# A nanobody against a bacterial HPr family phosphocarrier protein

The site on this bacterial HPr family phosphocarrier protein posed a problem of mixed chemistry: a greasy, methionine-rich helical patch lay among charged and polar residues. Covering such a surface means fitting flexible hydrophobic side chains while leaving their polar neighbours with water or a new partner. The structures and binding outcomes described here came from computational prediction and were not measured.

Target sequence: MAEPTVGPGGGGGSAEVAERDVEVVNAEGMHARPSHLFVVTANRFGCEVELGLGDRKVNGKSIMMIMTLAAECGSRLRIRAKGPGASEAVESLVKLVSSGFKA

Starting nanobody: QVQLQESGGGLVQAGGSLRLSCAASGNISGIVAMGWYRQAPGKERELVAGITPSGRTGYADSVKGRFTISRDNAKNTVYLQMNSLKPEDTAVYYCAVDKGDSRRSGGVLDYWGQGTQVTVSS

In silico complex, binder last:
């Protein structure tokens, strides 16, 4: 079975890297409950997870950092993952965000 | 590894104010956020407020407009100014630190203080 082929992302190894953009669609945005759900989902994977908003990037496994992004409805988030399961992690997180955090 | 010292809790009448402090010491390099959680009896611990080294803040909806988080970068200390206190704010308040390891499970409960009791009487 062919693994996804992703070039080195700057880490110097053959680590899997995945990245997708997604819009926040729930009216309350990335407040406490959506931030919690994001972290719970991200923690299912051993890869690094980064969440971006404009020029800002935060640890996607840190509920405090995600809350300080204050991403509102309509914001375009960039979800990036690196390491084992990166593609699956990004896919799962994109589904969560695009569903309006319905898990 | 990281040591957190909370202070400033106590008993206060509804409508009153308190200011909590939390000083971080020990292995403090790499701290990317500090903040406060609270836990009322029989309830889950909830995030109240967080702040980054650059001063970006975030608040739970239940405290927006009443609580203000701030920090003193030189002392690695954060403060929570709690105004217009209500009986439902009664809880043990815990200082917490995030050191930014994106591979770690959590972002919850990595580094915690021992807590300080806040009691708001009506």
């Amino acid at each position: 079975m062919a693994e996804p082929t992703v070039g080195p992302g700057g880490g110097g190894g053959s680590a899997e890297v995945a990245e997708r953009d997604v819009e926040v669609v729930n009216a309350e945005g990335m407040h406490a409950r959506p931030s919690h759900l994001f972290v719970v989902t991200a923690n299912r994977f051993g890869c690094e997870v980064e969440l971006g908003l404009g020029d800002r990037k935060v640890n996607g496994k840190s509920i405090m950092m995600i809350m300080t992004l204050a991403a509102e409805c309509g914001s375009r988030l960039r979800i990036r993952a690196k390491g084992p399961g990166a593609s699956e992690a990004v896919e799962s997180l994109v589904k969560l965000v695009s569903s309006g955090f319905k898990a | 590894q990281v040591q957190l010292q909370e202070s400033g809790g106590g008993l206060v009448q509804a409508g009153g104010s308190l200011r909590l402090s939390c000083a971080a010491s020990g292995n403090i390099s790499g701290i990317v956020a500090m903040g406060w959680y609270r836990q009322a009896p029989g309830k889950e611990r909830e995030l109240v407020a967080g702040i980054t080294p650059s001063g970006r803040t975030g608040y739970a909806d239940s405290v927006k407009g009443r609580f203000t988080i701030s920090r003193d970068n030189a002392k690695n200390t954060v403060y929570l100014q709690m105004n217009s206190l209500k009986p439902e704010d009664t809880a043990v308040y815990y200082c917490a630190v995030d050191k930014g390891d994106s591979r770690r499970s959590g972002g919850v409960l990595d580094y915690w203080g021992q807590g300080t009791q806040v009691t708001v009487s009506s």

Residues were numbered sequentially along each chain, without an antibody numbering scheme. Each mutant was made from, and compared with, the best design so far, called the reference. All substitutions were in the binder.

1. D110Q changed a CDR3 aspartate whose contacts were unknown, because the starting design could not be placed reliably on the target. The mutant was far superior by the score and became the reference. Q110 lay at the edge of target I63 and M64. Such light contact suggested that the benefit came from removing a charge beside a hydrophobic patch, more than from new packing.

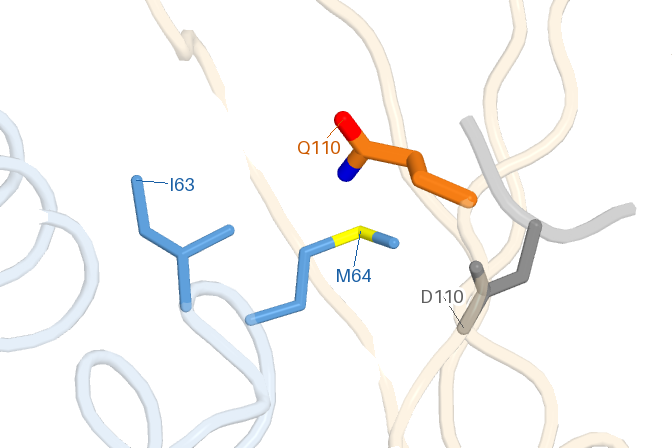
D110Q beside target I63 and M64, with the old side chain in gray, the new one in orange and target residues in blue. Each close-up shows one of several predicted models, with close polar atoms joined by dashes; the text counts only contacts that most of the models share.

2. G35N gave a side chain to a CDR1 glycine that grazed target M64. By the score, this mutant was far inferior. It had no dependable placement on the target, perhaps because there was too little room for asparagine.

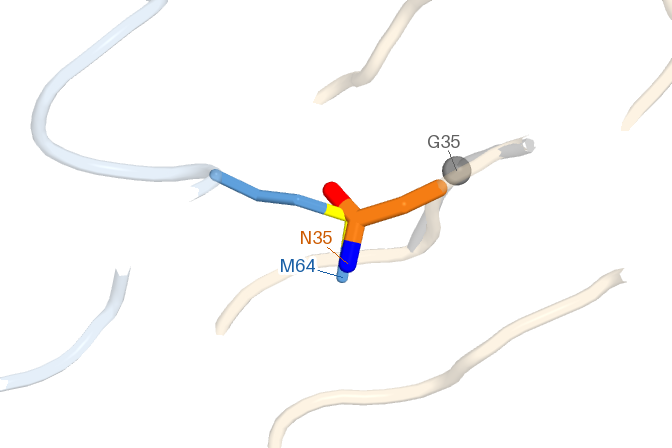
G35N near target M64, with the mutant laid onto the earlier design's pose.

3. G100Q replaced a CDR3 glycine that had no lasting contact with the target. The result was superior by the score, and the substitution was carried forward. Q100 made no lasting contact either, so the contacts did not explain the gain, though a less flexible loop was one possibility.

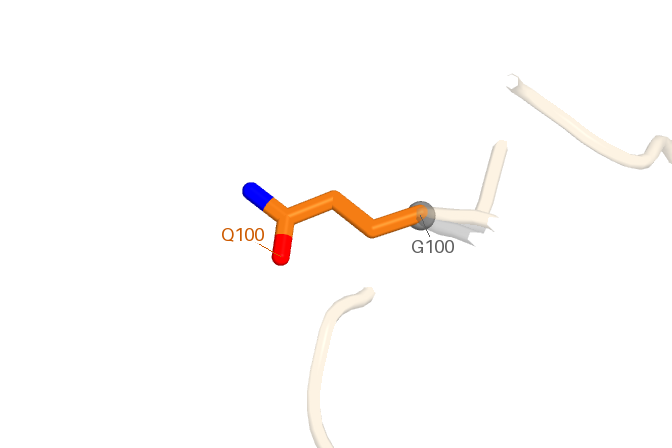
G100Q, with no target residue close enough to be drawn.

4. Y59V exchanged a CDR2 tyrosine, which brushed target M67, for a small branched residue. The mutant was about level with the reference and was not kept. Valine brushed the same methionine, suggesting that the ring had added little.

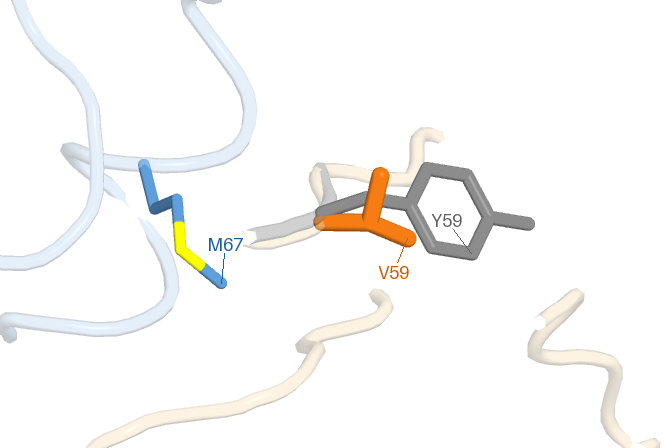
Y59V near target M67.

5. V32I and A33Y enlarged neighbouring CDR1 residues that rested against target M65 and M64, respectively. The pair proved far inferior by the score. No reliable complex was predicted. A tyrosine crowding the space that had fitted alanine was a plausible cause, but neither substitution was tested alone.

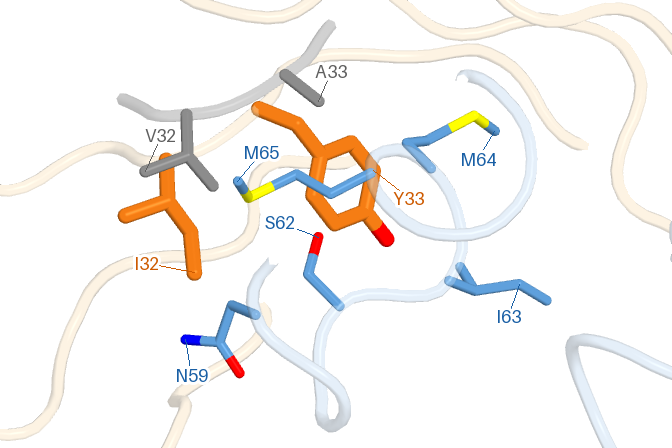
V32I and A33Y with target N59, S62, I63, M64 and M65.

6. G35V and G50A replaced two glycines, the first in CDR1 and just reaching target M64, the second in CDR2 and skimming target M64, M67 and T68. The score rated this mutant far inferior. It lost its defined position on the target. The glycines may have left room for the target helix, as G35N had also suggested, although their separate roles here were unresolved.

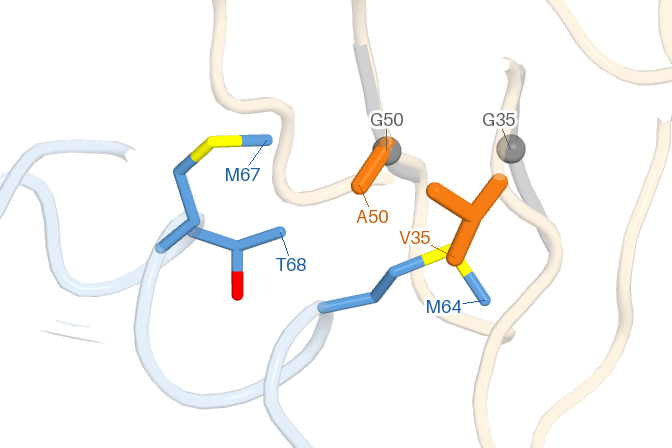
G35V and G50A near target M64, M67 and T68, with the mutant laid onto the earlier design's pose.

7. S29F and R56Y introduced two aromatic rings. Binder S29, in CDR1, had no persistent target contact, while binder R56, in CDR2, lay against the target's own R56, bringing two positive charges together. The mutant was superior by the score, and both substitutions entered the reference. F29 still had no persistent contact, whereas Y56 packed against the target arginine. Replacing repulsion with a ring suited to a guanidinium group was the likeliest explanation, but a contribution from F29 could not be excluded.

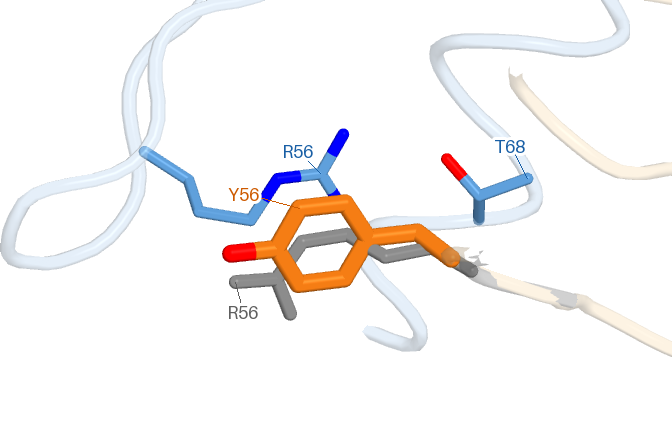
Binder R56Y beside target R56 and T68.

8. Y59L put leucine in place of the CDR2 tyrosine at the fringe of target M67. The score was essentially unchanged, and tyrosine stayed. Leucine made the same faint contact, consistent with a peripheral position where shape mattered little.

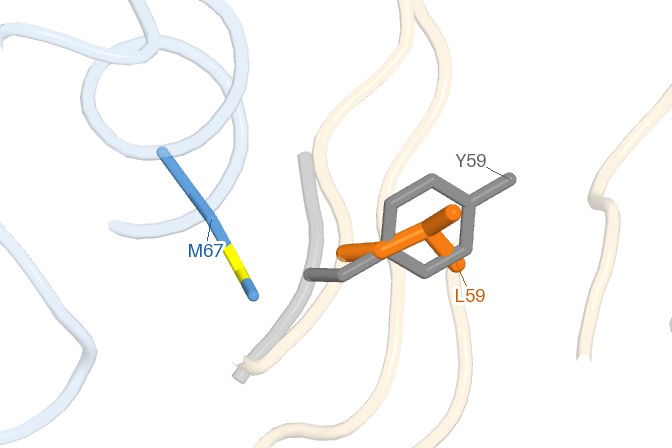
Y59L near target M67.

9. S105P altered a CDR3 serine that both hydrogen-bonded to target E48 and packed against it. The mutant was comparable by the score and was not adopted. Proline kept the packing without the hydrogen bond, so that bond was probably worth little, as is common where water can compete.

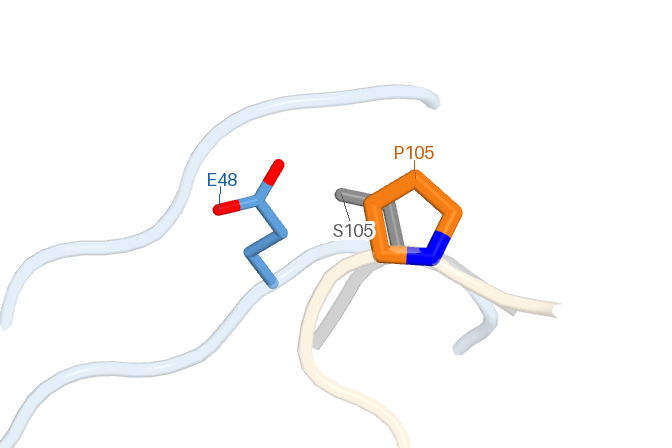
S105P beside target E48.

10. G58N and R104I changed a CDR2 glycine in light contact with target M67 and T68, and a CDR3 arginine with no regular target partner. This combination was far inferior by the score. Yet N58 packed against target M67 and hydrogen-bonded to its backbone, and binder Y56 gained packing with target T68, while I104 found no partner. These contacts did not account for the loss, which could have come from either substitution.

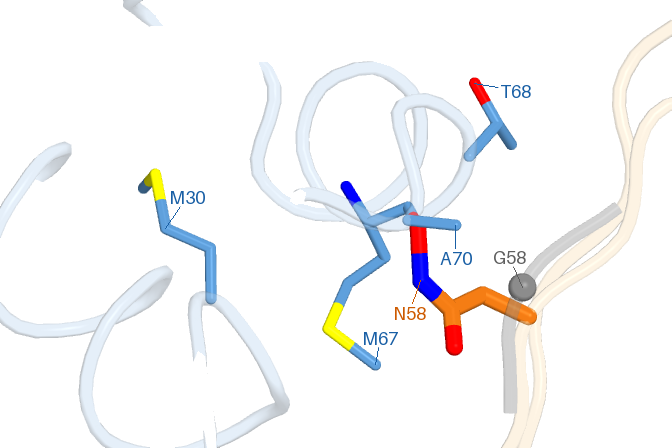
G58N with target M30, M67, T68 and A70.

11. S105A removed the hydroxyl through which the binder serine bonded to target E48. The mutant scored about the same, leaving the reference in place. Like proline, alanine retained only the packing, which strengthened the inference that the hydrogen bond was dispensable.

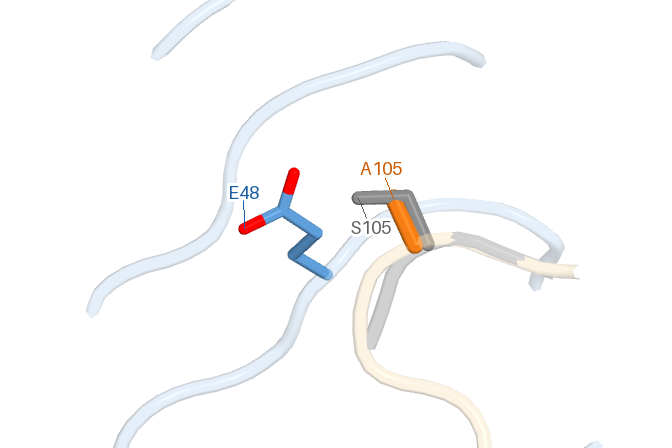
S105A beside target E48.

12. Y59Q placed a polar amide where the binder tyrosine grazed target M67. It was neither clearly superior nor inferior by the score and was set aside. Glutamine lightly touched target H31 and M67. The position evidently accepted aromatic, aliphatic and polar residues, probably because it was so loosely engaged.

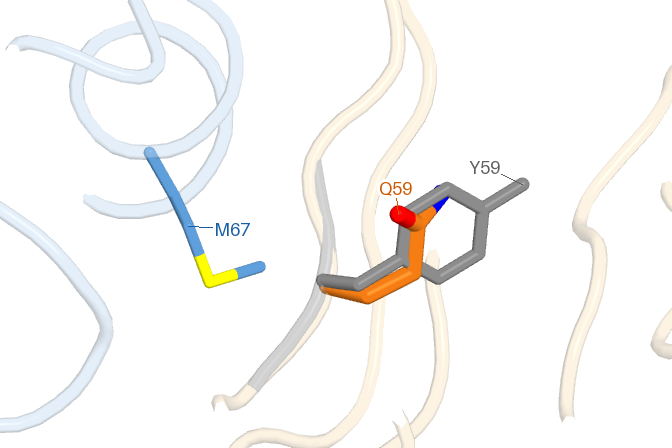
Y59Q near target M67.

13. M34F replaced a CDR1 methionine in marginal contact with target M64. The outcome was a near tie by the score, and methionine was retained. F34 remained marginal, while binder Y37 gained packing against target M64. That extra contact apparently brought no net benefit.

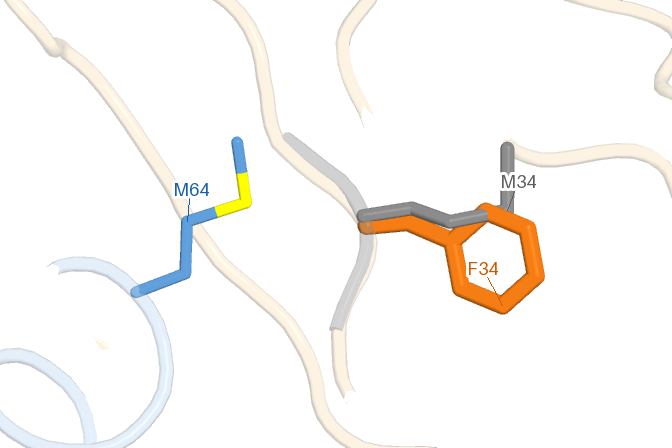
M34F near target M64.

14. Y56G removed the CDR2 ring that lay against target R56. By the score, the mutant was inferior. Glycine lost the arginine contact and only brushed target T68. This suggested that the ring offered more than the absence of a positive charge, although glycine might also have loosened the loop.

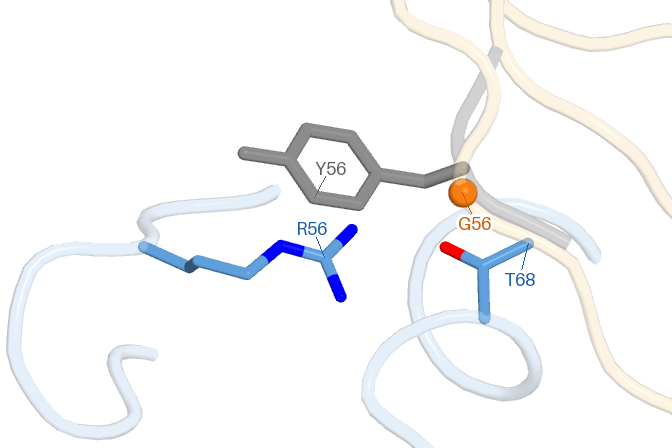
Binder Y56G near target R56 and T68.

15. Y56F took only the hydroxyl from the tyrosine resting on target R56. The mutant was on a par with the reference, which kept tyrosine. Phenylalanine preserved the packing against the arginine. Together with the glycine result, this pointed to the ring as the useful part.

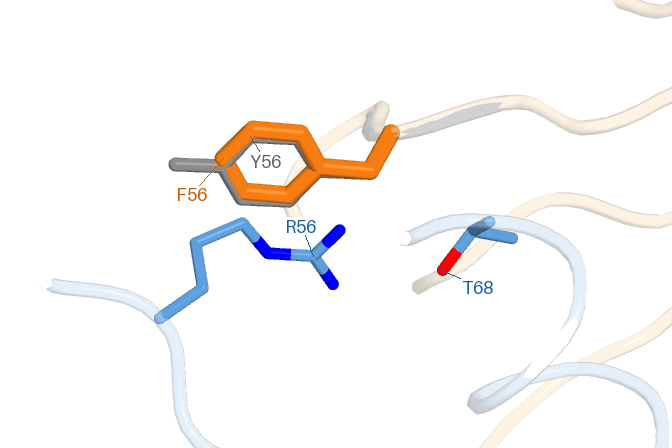
Binder Y56F near target R56 and T68.

16. A33S and D98S introduced two serines. Binder A33 had packed against target M64. Binder D98, in CDR3, had packed against target S62 and M64 and hydrogen-bonded to S62 and the backbone of I63 and M64. The double mutant came out far inferior by the score. It could no longer be placed with confidence. Serine was probably too short to replace a carboxylate capping the start of the target helix, but added polarity at binder position 33 could also have hurt.

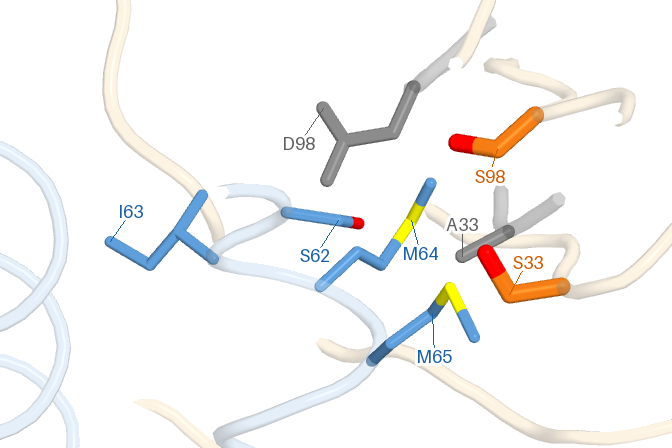
A33S and D98S with target S62, I63, M64 and M65.

17. M34F and G50E changed the CDR1 methionine that grazed target M64 and the CDR2 glycine that skimmed target M64, M67 and T68. The result was far inferior by the score. The binder adopted a different pose, in which F34 still grazed M64. E50 packed against target S62, I63 and M64, hydrogen-bonding to the serine and to the backbone of the other two. Since M34F alone had been neutral, G50E was the likely cause, perhaps by taking the site that binder D98 had occupied.

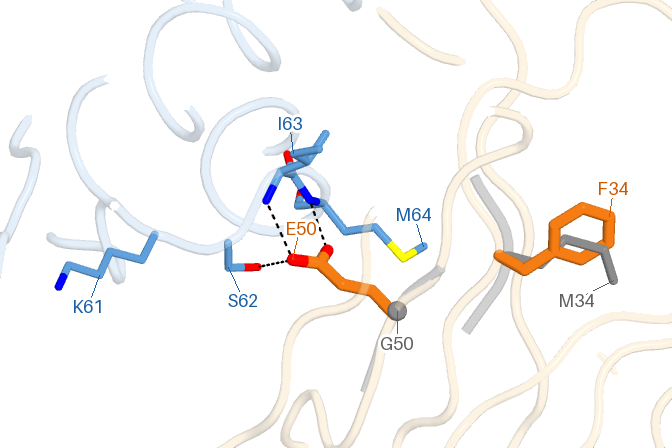
M34F and G50E with target K61, S62, I63 and M64, with the old binder laid onto the new pose.

The best design carried D110Q, G100Q, S29F and R56Y. It was far superior to the start by the score, and its interface was predicted with confidence.

Final nanobody: QVQLQESGGGLVQAGGSLRLSCAASGNIFGIVAMGWYRQAPGKERELVAGITPSGYTGYADSVKGRFTISRDNAKNTVYLQMNSLKPEDTAVYYCAVDKQDSRRSGGVLQYWGQGTQVTVSS

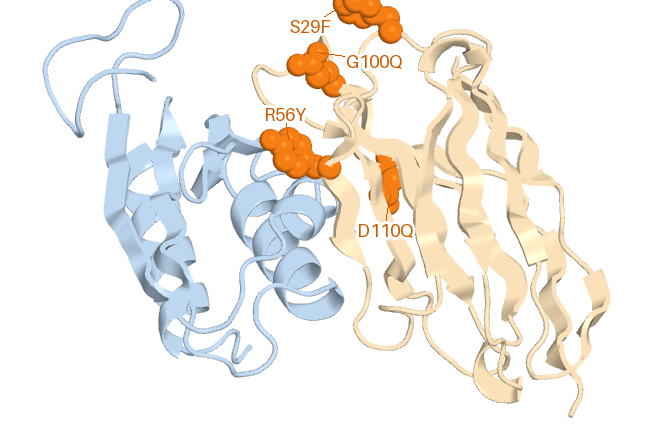
The whole final complex, with the target in pale blue, the binder in pale orange and side chains that differ from the start as orange spheres.

The predictions favored a close hydrophobic fit around the target helix. Binder V32 met target M65, A33 met M64, framework L47 covered I63, M64 and M67, and T52 met T68. Binder D98 supplied a carboxylate for target S62 and the backbone at the start of the helix. Further along CDR3, V108 lay against target K61 and S62, and the G106 backbone bonded to target N59. These roles were read from the modelled complex, since none of these residues was changed alone.

Elsewhere on the binder, the predictions favored neutral glutamine over aspartate at 110, glutamine over glycine at 100, and an aromatic ring at 56 facing target R56. Position 59 was tolerant, and serine, alanine and proline all served at 105 beside target E48. The predictions argued against adding side chains at G35 and G50 and, on evidence from paired substitutions only, against keeping arginine at 56, enlarging V32 and A33, putting serines at 33 and 98, or combining G58N with R104I.